# Reading a minibinder interface on a Paramecium TLDc protein

The target was a TLDc domain-containing protein from Paramecium, and the sequence used may represent a single domain of it. Its binding site combined a largely hydrophobic face of β-strands, an adjoining N-terminal helix and several charged side chains.

Target sequence: MSNIYKLSDPFLIFSSKCDGHSLKQLYFKCQDFIDYPVLLVIQTNQNIIFGAFCDKMLTVKNKYVGSSETFLFTLQPEERKYNPTSGNRDYMMCAPDYLAFGSGKSGPAFQIDSELNKGFTYQSDTYDNPLFTEQKNQNRFKCLSIEVYYLK

Starting binder, 74 residues: MSEEESLAVELLKNPVFAQALLFFLKQAGEMDDFSEEEMEILRRRYERFIRYVTDEKLRERAEKLYRKYFEGEN

Modelled complex:
């Protein structure tokens, strides 16, 4: 486990409540912090709180980025960490019109739309994660808030 | 430095942020290969969290972890 985030403090870059529901605006805010790792926190309308740490900032790329230091986590209903498996290296995808973490036969661990309003979730091969929804057969969720922090 | 500390302290009033931060402090505290200097940094991060967090349950959790990691309690 890298020491980069063990002793770092998070600082707010973007909040959908304050900065608007736009993935484009999220990327715009993040570009000033390209050399920093990122912490992403999502709260759903079902009071699920989950997110990701990545050693690469959320900036538009044409490919999956990040390293095996990337992980997903839940904070509600329970606190848990989901480290990458050895299955693939598809850690983070920052496309112009969607944001996704992981991949697999079923789909990504989660994907958020360009309006930061909704997403979907699958058990990914990358993280062997649960669905980030209240019910085990529910693949879609609505975002209440999205916050992005850099670690310094 | 004081400006950055002030911003972090203000964020501790946000319960979702405070919960996320404590989760990461706990992940760090579970490591047992820190140098003396690194442990002191972690100690100060916990002390700041306990001092400024507004959520009582999160403060109690942080105090329990602090005693476990820095005062030898189990």
């Amino acid at each position: 486990m890298s020491n980069i985030y063990k002793l770092s403090d998070p600082f707010l870059i973007f909040s959908s409540k304050c900065d608007g529901h736009s993935l484009k605006q999220l990327y715009f805010k993040c570009q000033d912090f390209i050399d920093y790792p990122v912490l992403l926190v999502i709260q759903t309308n079902q009071n699920i709180i989950f997110g990701a740490f990545c050693d690469k900032m959320l900036t538009v790329k044409n490919k999956y980025v990040g390293s095996s230091e990337t992980f997903l986590f839940t904070l509600q209903p329970e606190e848990r960490k989901y480290n990458p498996t050895s299955g693939n290296r598809d850690y983070m995808m920052c496309a112009p019109d969607y944001l996704a973490f992981g991949s697999g036969k079923s789909g990504p661990a989660f994907q958020i739309d360009s309006e930061l309003n909704k997403g979907f979730t699958y058990q990914s091969d990358t993280y062997d994660n649960p669905l980030f929804t209240e019910q085990k057969n529910q693949n879609r969720f609505k975002c209440l808030s999205i916050e992005v922090y850099y670690l310094k | 430095m004081s400006e950055e500390e002030s911003l972090a302290v203000e964020l501790l009033k946000n319960p979702v942020f405070a919960q996320a931060l404590l989760f990461f402090l706990k992940q760090a505290g579970e490591m047992d290969d820190f140098s003396e200097e690194e442990m002191e940094i972690l100690r100060r991060r916990y002390e700041r969290f306990i001092r400024y967090v507004t959520d009582e349950k999160l403060r109690e959790r942080a105090e329990k972890l602090y005693r476990k990691y820095f005062e030898g309690e189990n």

The binder laid helix 2 across the strands, with helices 1, 3 and 4 and a loop contributing around it. Each variant was made from, and compared with, the best design at that point, called the template. All structures and binding effects here were model predictions, and experiments might show something different.

## The strand face and the N-terminal helix

When L11Y+F23R was introduced into the starting binder, predicted binding declined sharply. Binder Leu11 had rested on target Leu12, and binder Phe23 on target Phe73, Leu75 and Glu79, but the variant could not be placed reliably. Putting a charge into a mostly nonpolar patch was a plausible cause, although the two mutations were not separated here.

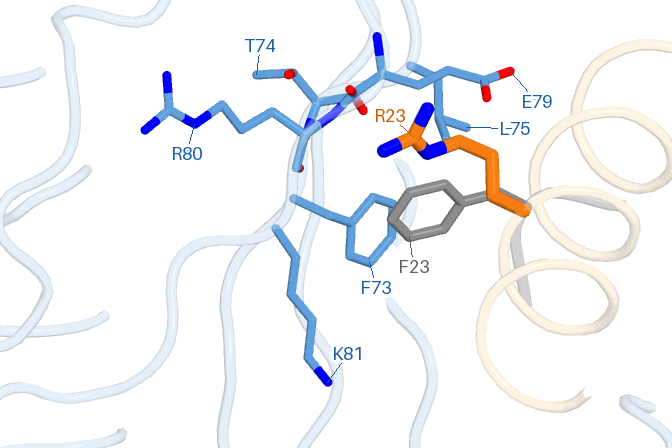
F23R is shown laid onto the earlier design's pose, with the old side chain gray, the new one orange and target residues, including Phe73, Leu75 and Glu79, blue. In every panel, a dashed line is a polar contact in that particular model; some don't hold up in repeat predictions, and the text doesn't count them.

With E38A, the binder was predicted to hold the target about as tightly as the template did. Alanine kept the glutamate's contact with target Leu7, suggesting that the charge mattered little there. In the binder's loop, Met31 gained a contact with target Asn3, while Phe34 lost one with target Lys6.

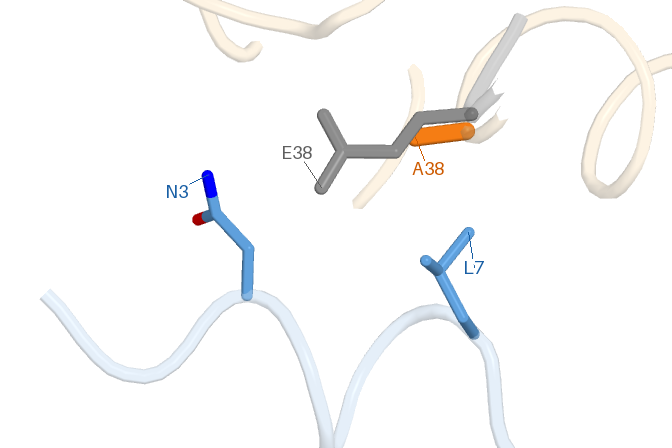
E38A is shown with target Asn3 and Leu7.

Under F17W+L42K, computed affinity hardly moved. Binder Trp17 lay against target Pro10 and Tyr149, as phenylalanine had, and added a hydrogen bond to that tyrosine. Binder Lys42 gave up the leucine's faint contact with target Leu7. The extra hydrogen bond came with no net benefit, and the template was unchanged.

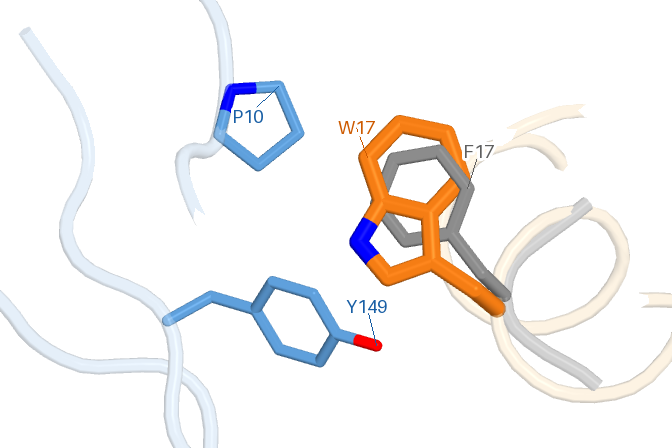
F17W is shown with target Pro10 and Tyr149.

## Helix 1 and the beginning of helix 2

Within the binder, the L7Q change greatly increased predicted affinity, and this variant became the template. Binder Leu7 had made no consistent contact, and Gln7 only grazed target Phe11. Elsewhere, binder Gln19 gained a hydrogen bond to target Glu79, and binder Phe34 reached target Asn3. A polar amide may have suited this peripheral position better than leucine, but the contacts did not explain so large a gain.

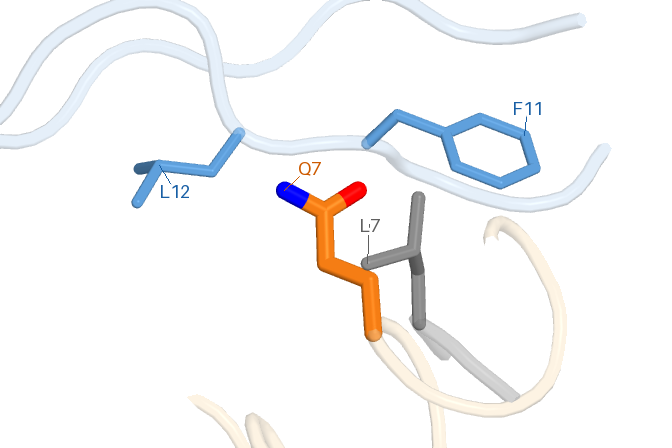
L7Q is shown with target Phe11 and Leu12.

Checked in silico, V16E+M31Q looked like a downgrade. Binder Val16 had sat against target Ile49, whereas Glu16 brought a negative charge near target Glu147. Binder Gln31 preserved the loop's contact with target Lys6, but binder Gln19 no longer leaned on target Leu75. Trading a nonpolar contact for charge repulsion seemed the likeliest problem.

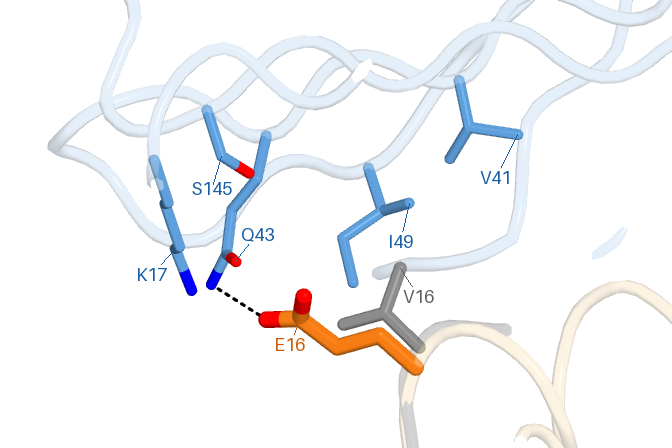
V16E is shown with target residues including Val41, Gln43 and Ile49.

When L11F+E38K was introduced into the template, modelled binding declined. Binder Phe11 met target Leu12 more fully than leucine had, though a light touch on target Tyr149 disappeared. Binder Lys38 still met target Leu7. These contacts left it unclear whether the larger ring or the reversed charge was responsible.

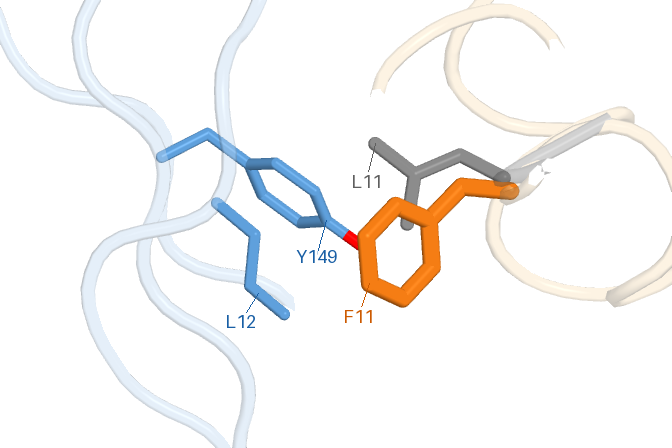
L11F is shown with target Leu12 and Tyr149.

## Helix 2 against the strands

With A20Y+L42I, the binder was predicted to bind far more loosely. Binder Ala20 had just brushed target Val41 and Leu75, while Tyr20 pressed against both and also reached target Leu39 and Tyr149. Binder Ile42 kept the contact with target Leu7. The tyrosine may have overfilled a space suited to a methyl group, a reminder that added contacts can reflect crowding.

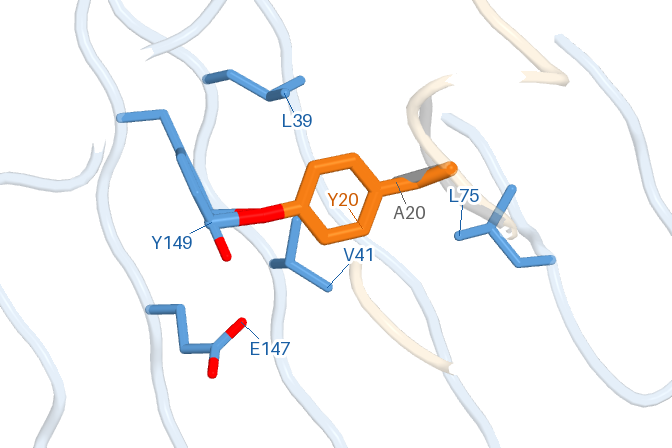
A20Y is shown with target Leu39, Val41, Leu75, Glu147 and Tyr149.

Under F23L alone, predicted affinity moved steeply downward. Binder Phe23 had spanned target Phe73, Leu75, Glu79, Arg80 and Lys81, and with leucine no dependable bound arrangement emerged. Because leucine is also hydrophobic, this patch probably needed the reach and flat surface of the ring. That reading also fitted the earlier variant containing Arg23.

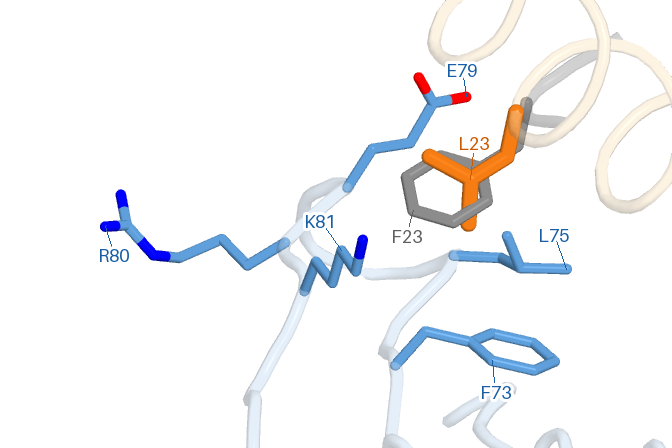
F23L is shown with target Phe73, Leu75, Glu79, Arg80 and Lys81.

The V16L+M31V change did not appreciably alter computed affinity and was not kept. Binder Leu16 retained target Ile49 and added Val41 and Glu147, while binder Val31 touched target Asn3 as well as Lys6. Losses elsewhere, including the hydrogen bond from binder Gln19 to target Glu79, may have offset these gains. Position 16 appeared to tolerate a somewhat larger nonpolar side chain.

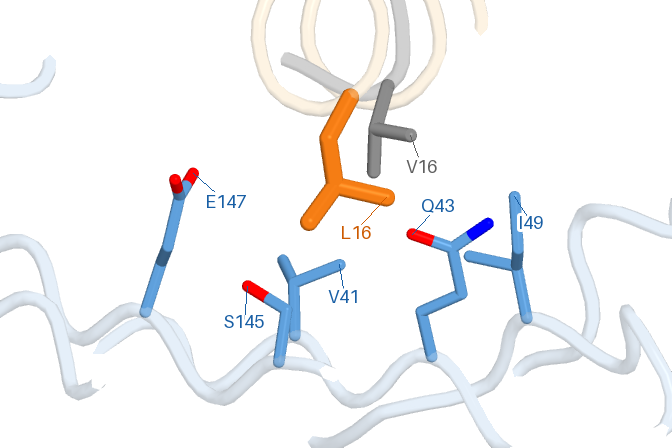
V16L is shown with target residues including Val41, Ile49 and Glu147.

Evaluated computationally, N14Q+F23L looked like a severe downgrade. Binder Asn14, in the loop before helix 2, had only skimmed target Glu147, whereas binder Phe23 had covered the patch around target Phe73. The variant's placement was uncertain. Since F23L had done similar damage alone, losing the ring was probably explanation enough.

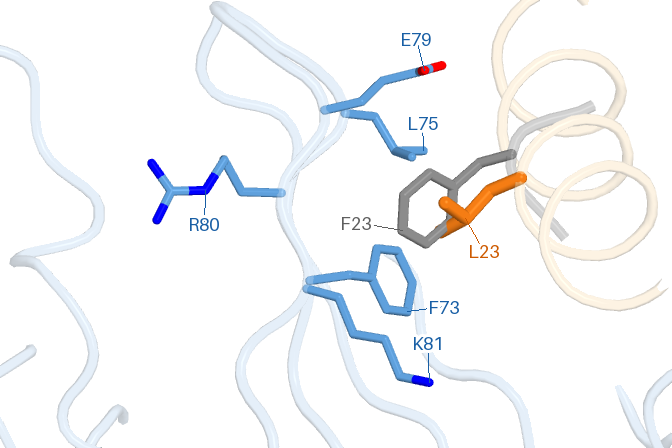
F23L, from N14Q+F23L, is shown with target Phe73, Leu75, Glu79, Arg80 and Lys81.

## Polar contacts around the strands

When E4F was introduced into helix 1, predicted binding held steady, and the template stayed as it was. Binder Glu4 had touched target Phe11 and formed a salt bridge with target Lys152. Phe4 gave up that bridge and lay along target Asp9, Pro10 and Phe11, while binder Gln7 gained a hydrogen bond to the backbone of target Leu12. The exchange seemed roughly even.

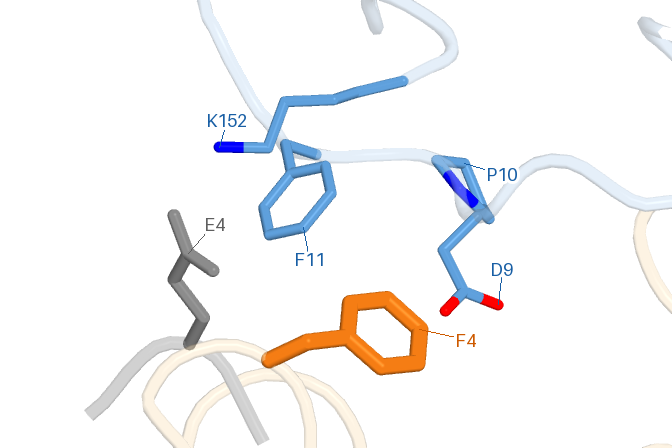
E4F is shown with target Asp9, Pro10, Phe11 and Lys152.

With Q19H, the binder was expected to bind much like the template, which was retained. Binder His19 still rested on target Leu75 and hydrogen-bonded to target Glu79, but lacked the glutamine's bonds to target Gln76 and the Leu75 backbone. Those bonds may have been worth little, as is common when water can replace a polar partner.

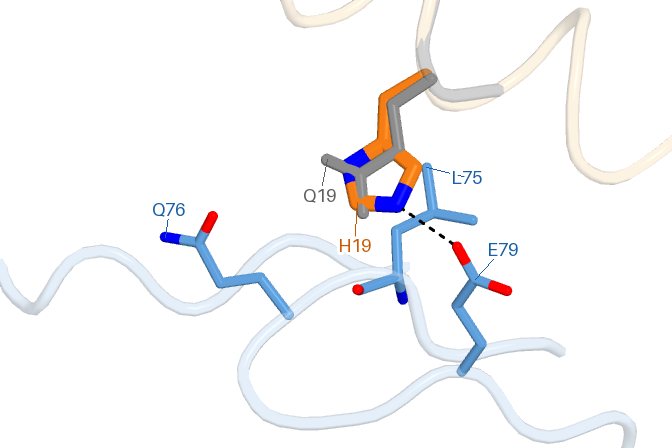
Q19H is shown with target Leu75, Gln76 and Glu79.

## Helix 2 and the loop beyond it

Under F17A+F24L, modelled affinity moved upward, and this variant became the template. Binder Ala17 kept target Tyr149 but let go of Pro10. Binder Leu24 kept target Leu39 but lost Met1, Phe71 and Phe73. Meanwhile, on helix 1, binder Gln7, Ala8 and Leu11 settled against target Phe11, Asp9 and Pro10, respectively. Removing bulk from helix 2 may have let helix 1 sit closer, though neither mutation could be credited alone.

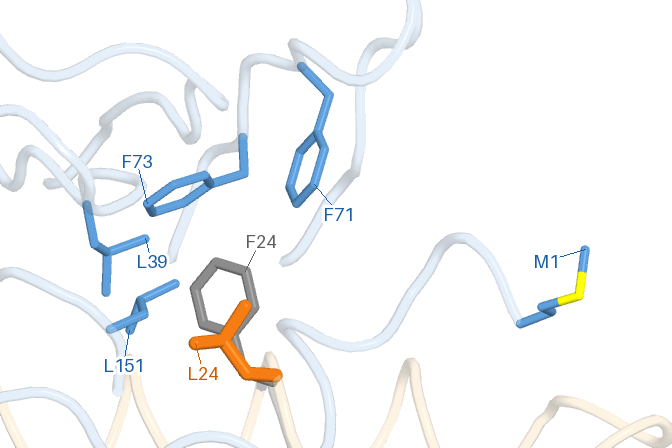
F24L is shown with target Met1, Leu39, Phe71, Phe73 and Leu151.

Within the binder's loop, the F34L change left predicted affinity about the same and was not carried forward. Binder Phe34 had rested on target Leu7, while Leu34 found no regular partner. This ring therefore appeared far more dispensable than the one at position 23.

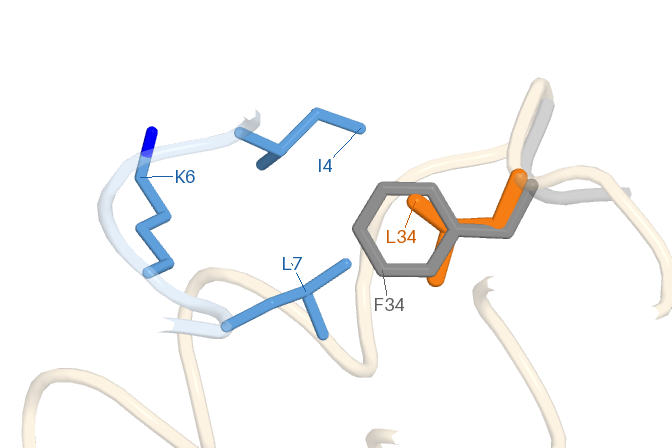
F34L is shown with target Ile4, Lys6 and Leu7.

In silico, L11Y+A28L looked like a step down. Binder Tyr11 kept the leucine's contact with target Pro10 but lost Tyr149, and binder Leu28 met target Lys6 as alanine had. Binder Met31, Phe34 and Arg45 also lost their packing against target Asn3, Leu7 and Asp9, respectively. Either larger side chain could have disturbed the fit along the target's N-terminal segment.

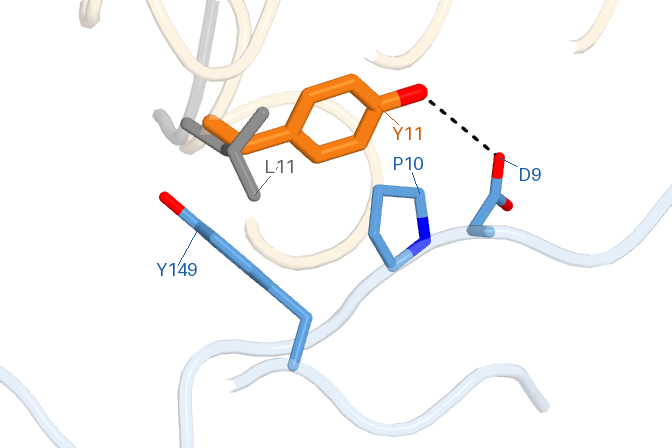
L11Y is shown with target Asp9, Pro10 and Tyr149.

## Around target Asp9, Pro10 and Glu79

When L21T+R45K was introduced, predicted binding improved, and the variant became the template. Binder Thr21 touched target Pro10 only lightly, where leucine had sat against it. On helix 3, binder Lys45 preserved the arginine's salt bridge to target Asp9 and its hydrogen bond to the backbone of target Leu7, while its packing shifted from Asp9 to Leu7. Binder Phe23 and Leu24 reached target Phe71 and Pro10, respectively, and binder Lys26 formed a salt bridge with target Glu79. Helix 2 may have seated better, but the share of each mutation was unknown.

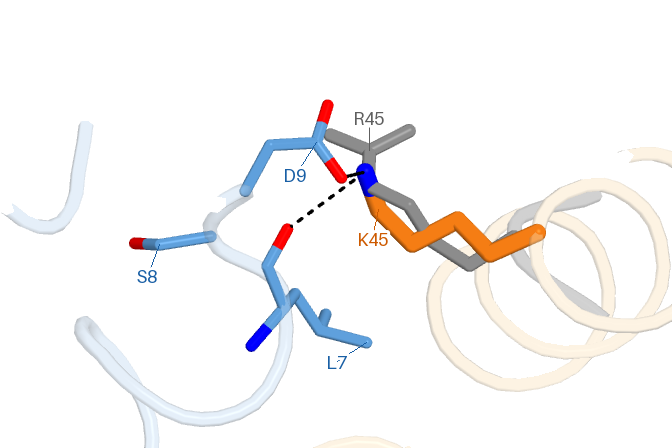
R45K is shown with target Leu7, Ser8 and Asp9.

With L11F+K26R, the binder was predicted to bind much more loosely. Binder Phe11 retained target Pro10 and Tyr149, and binder Arg26 kept the salt bridge to target Glu79 while also lying against it. The contacts did not account for the drop. Crowding at position 11 was possible, since every variant with an aromatic residue there fared worse, but each also carried another mutation.

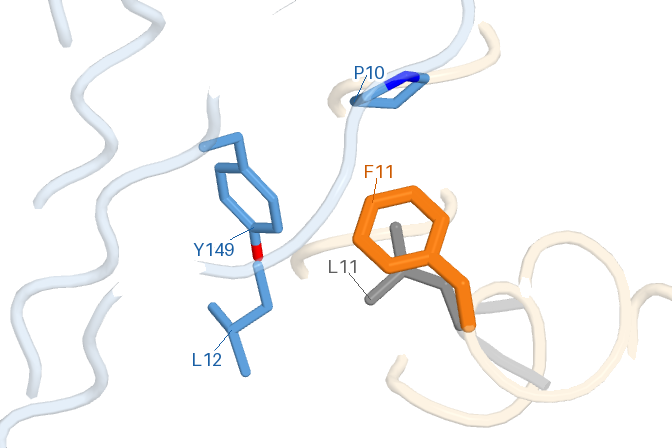
L11F is shown with target Pro10, Leu12 and Tyr149.

## The whole interface

The best design carried L7Q+F17A+L21T+F24L+R45K. It was predicted to bind far better than the starting binder, and its interface was modelled with confidence.

Final binder: MSEEESQAVELLKNPVAAQATLFLLKQAGEMDDFSEEEMEILRRKYERFIRYVTDEKLRERAEKLYRKYFEGEN

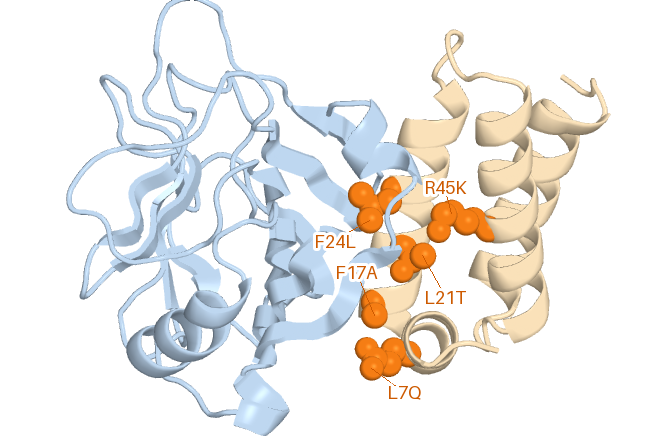
The final complex is shown with the target pale blue, the binder pale orange and the side chains that differ from the start as orange spheres.

Most clearly, the predictions favored phenylalanine at binder position 23, against target Phe71, Phe73, Leu75 and Glu79. Around that anchor they favored modest side chains: leucine at 11 beside target Pro10 and Tyr149, valine or leucine at 16 on target Ile49, and alanine at 20. Binder Ala17 and Leu24 were favored as a pair, as were Thr21 and Lys45.

At the margins, the predictions preferred glutamine to leucine at binder position 7. The best design also matched charges, with binder Lys45 and Arg48 facing target Asp9, and binder Lys26 and Arg61 facing target Glu79. Binder positions 4, 19, 34 and 38 each tolerated a single substitution.

The firmest thing to avoid was giving up the Phe23 ring. On the less direct evidence of paired mutations, the predictions also disfavored a negative charge at binder position 16 near target Glu147, and aromatic bulk at binder positions 11 and 20.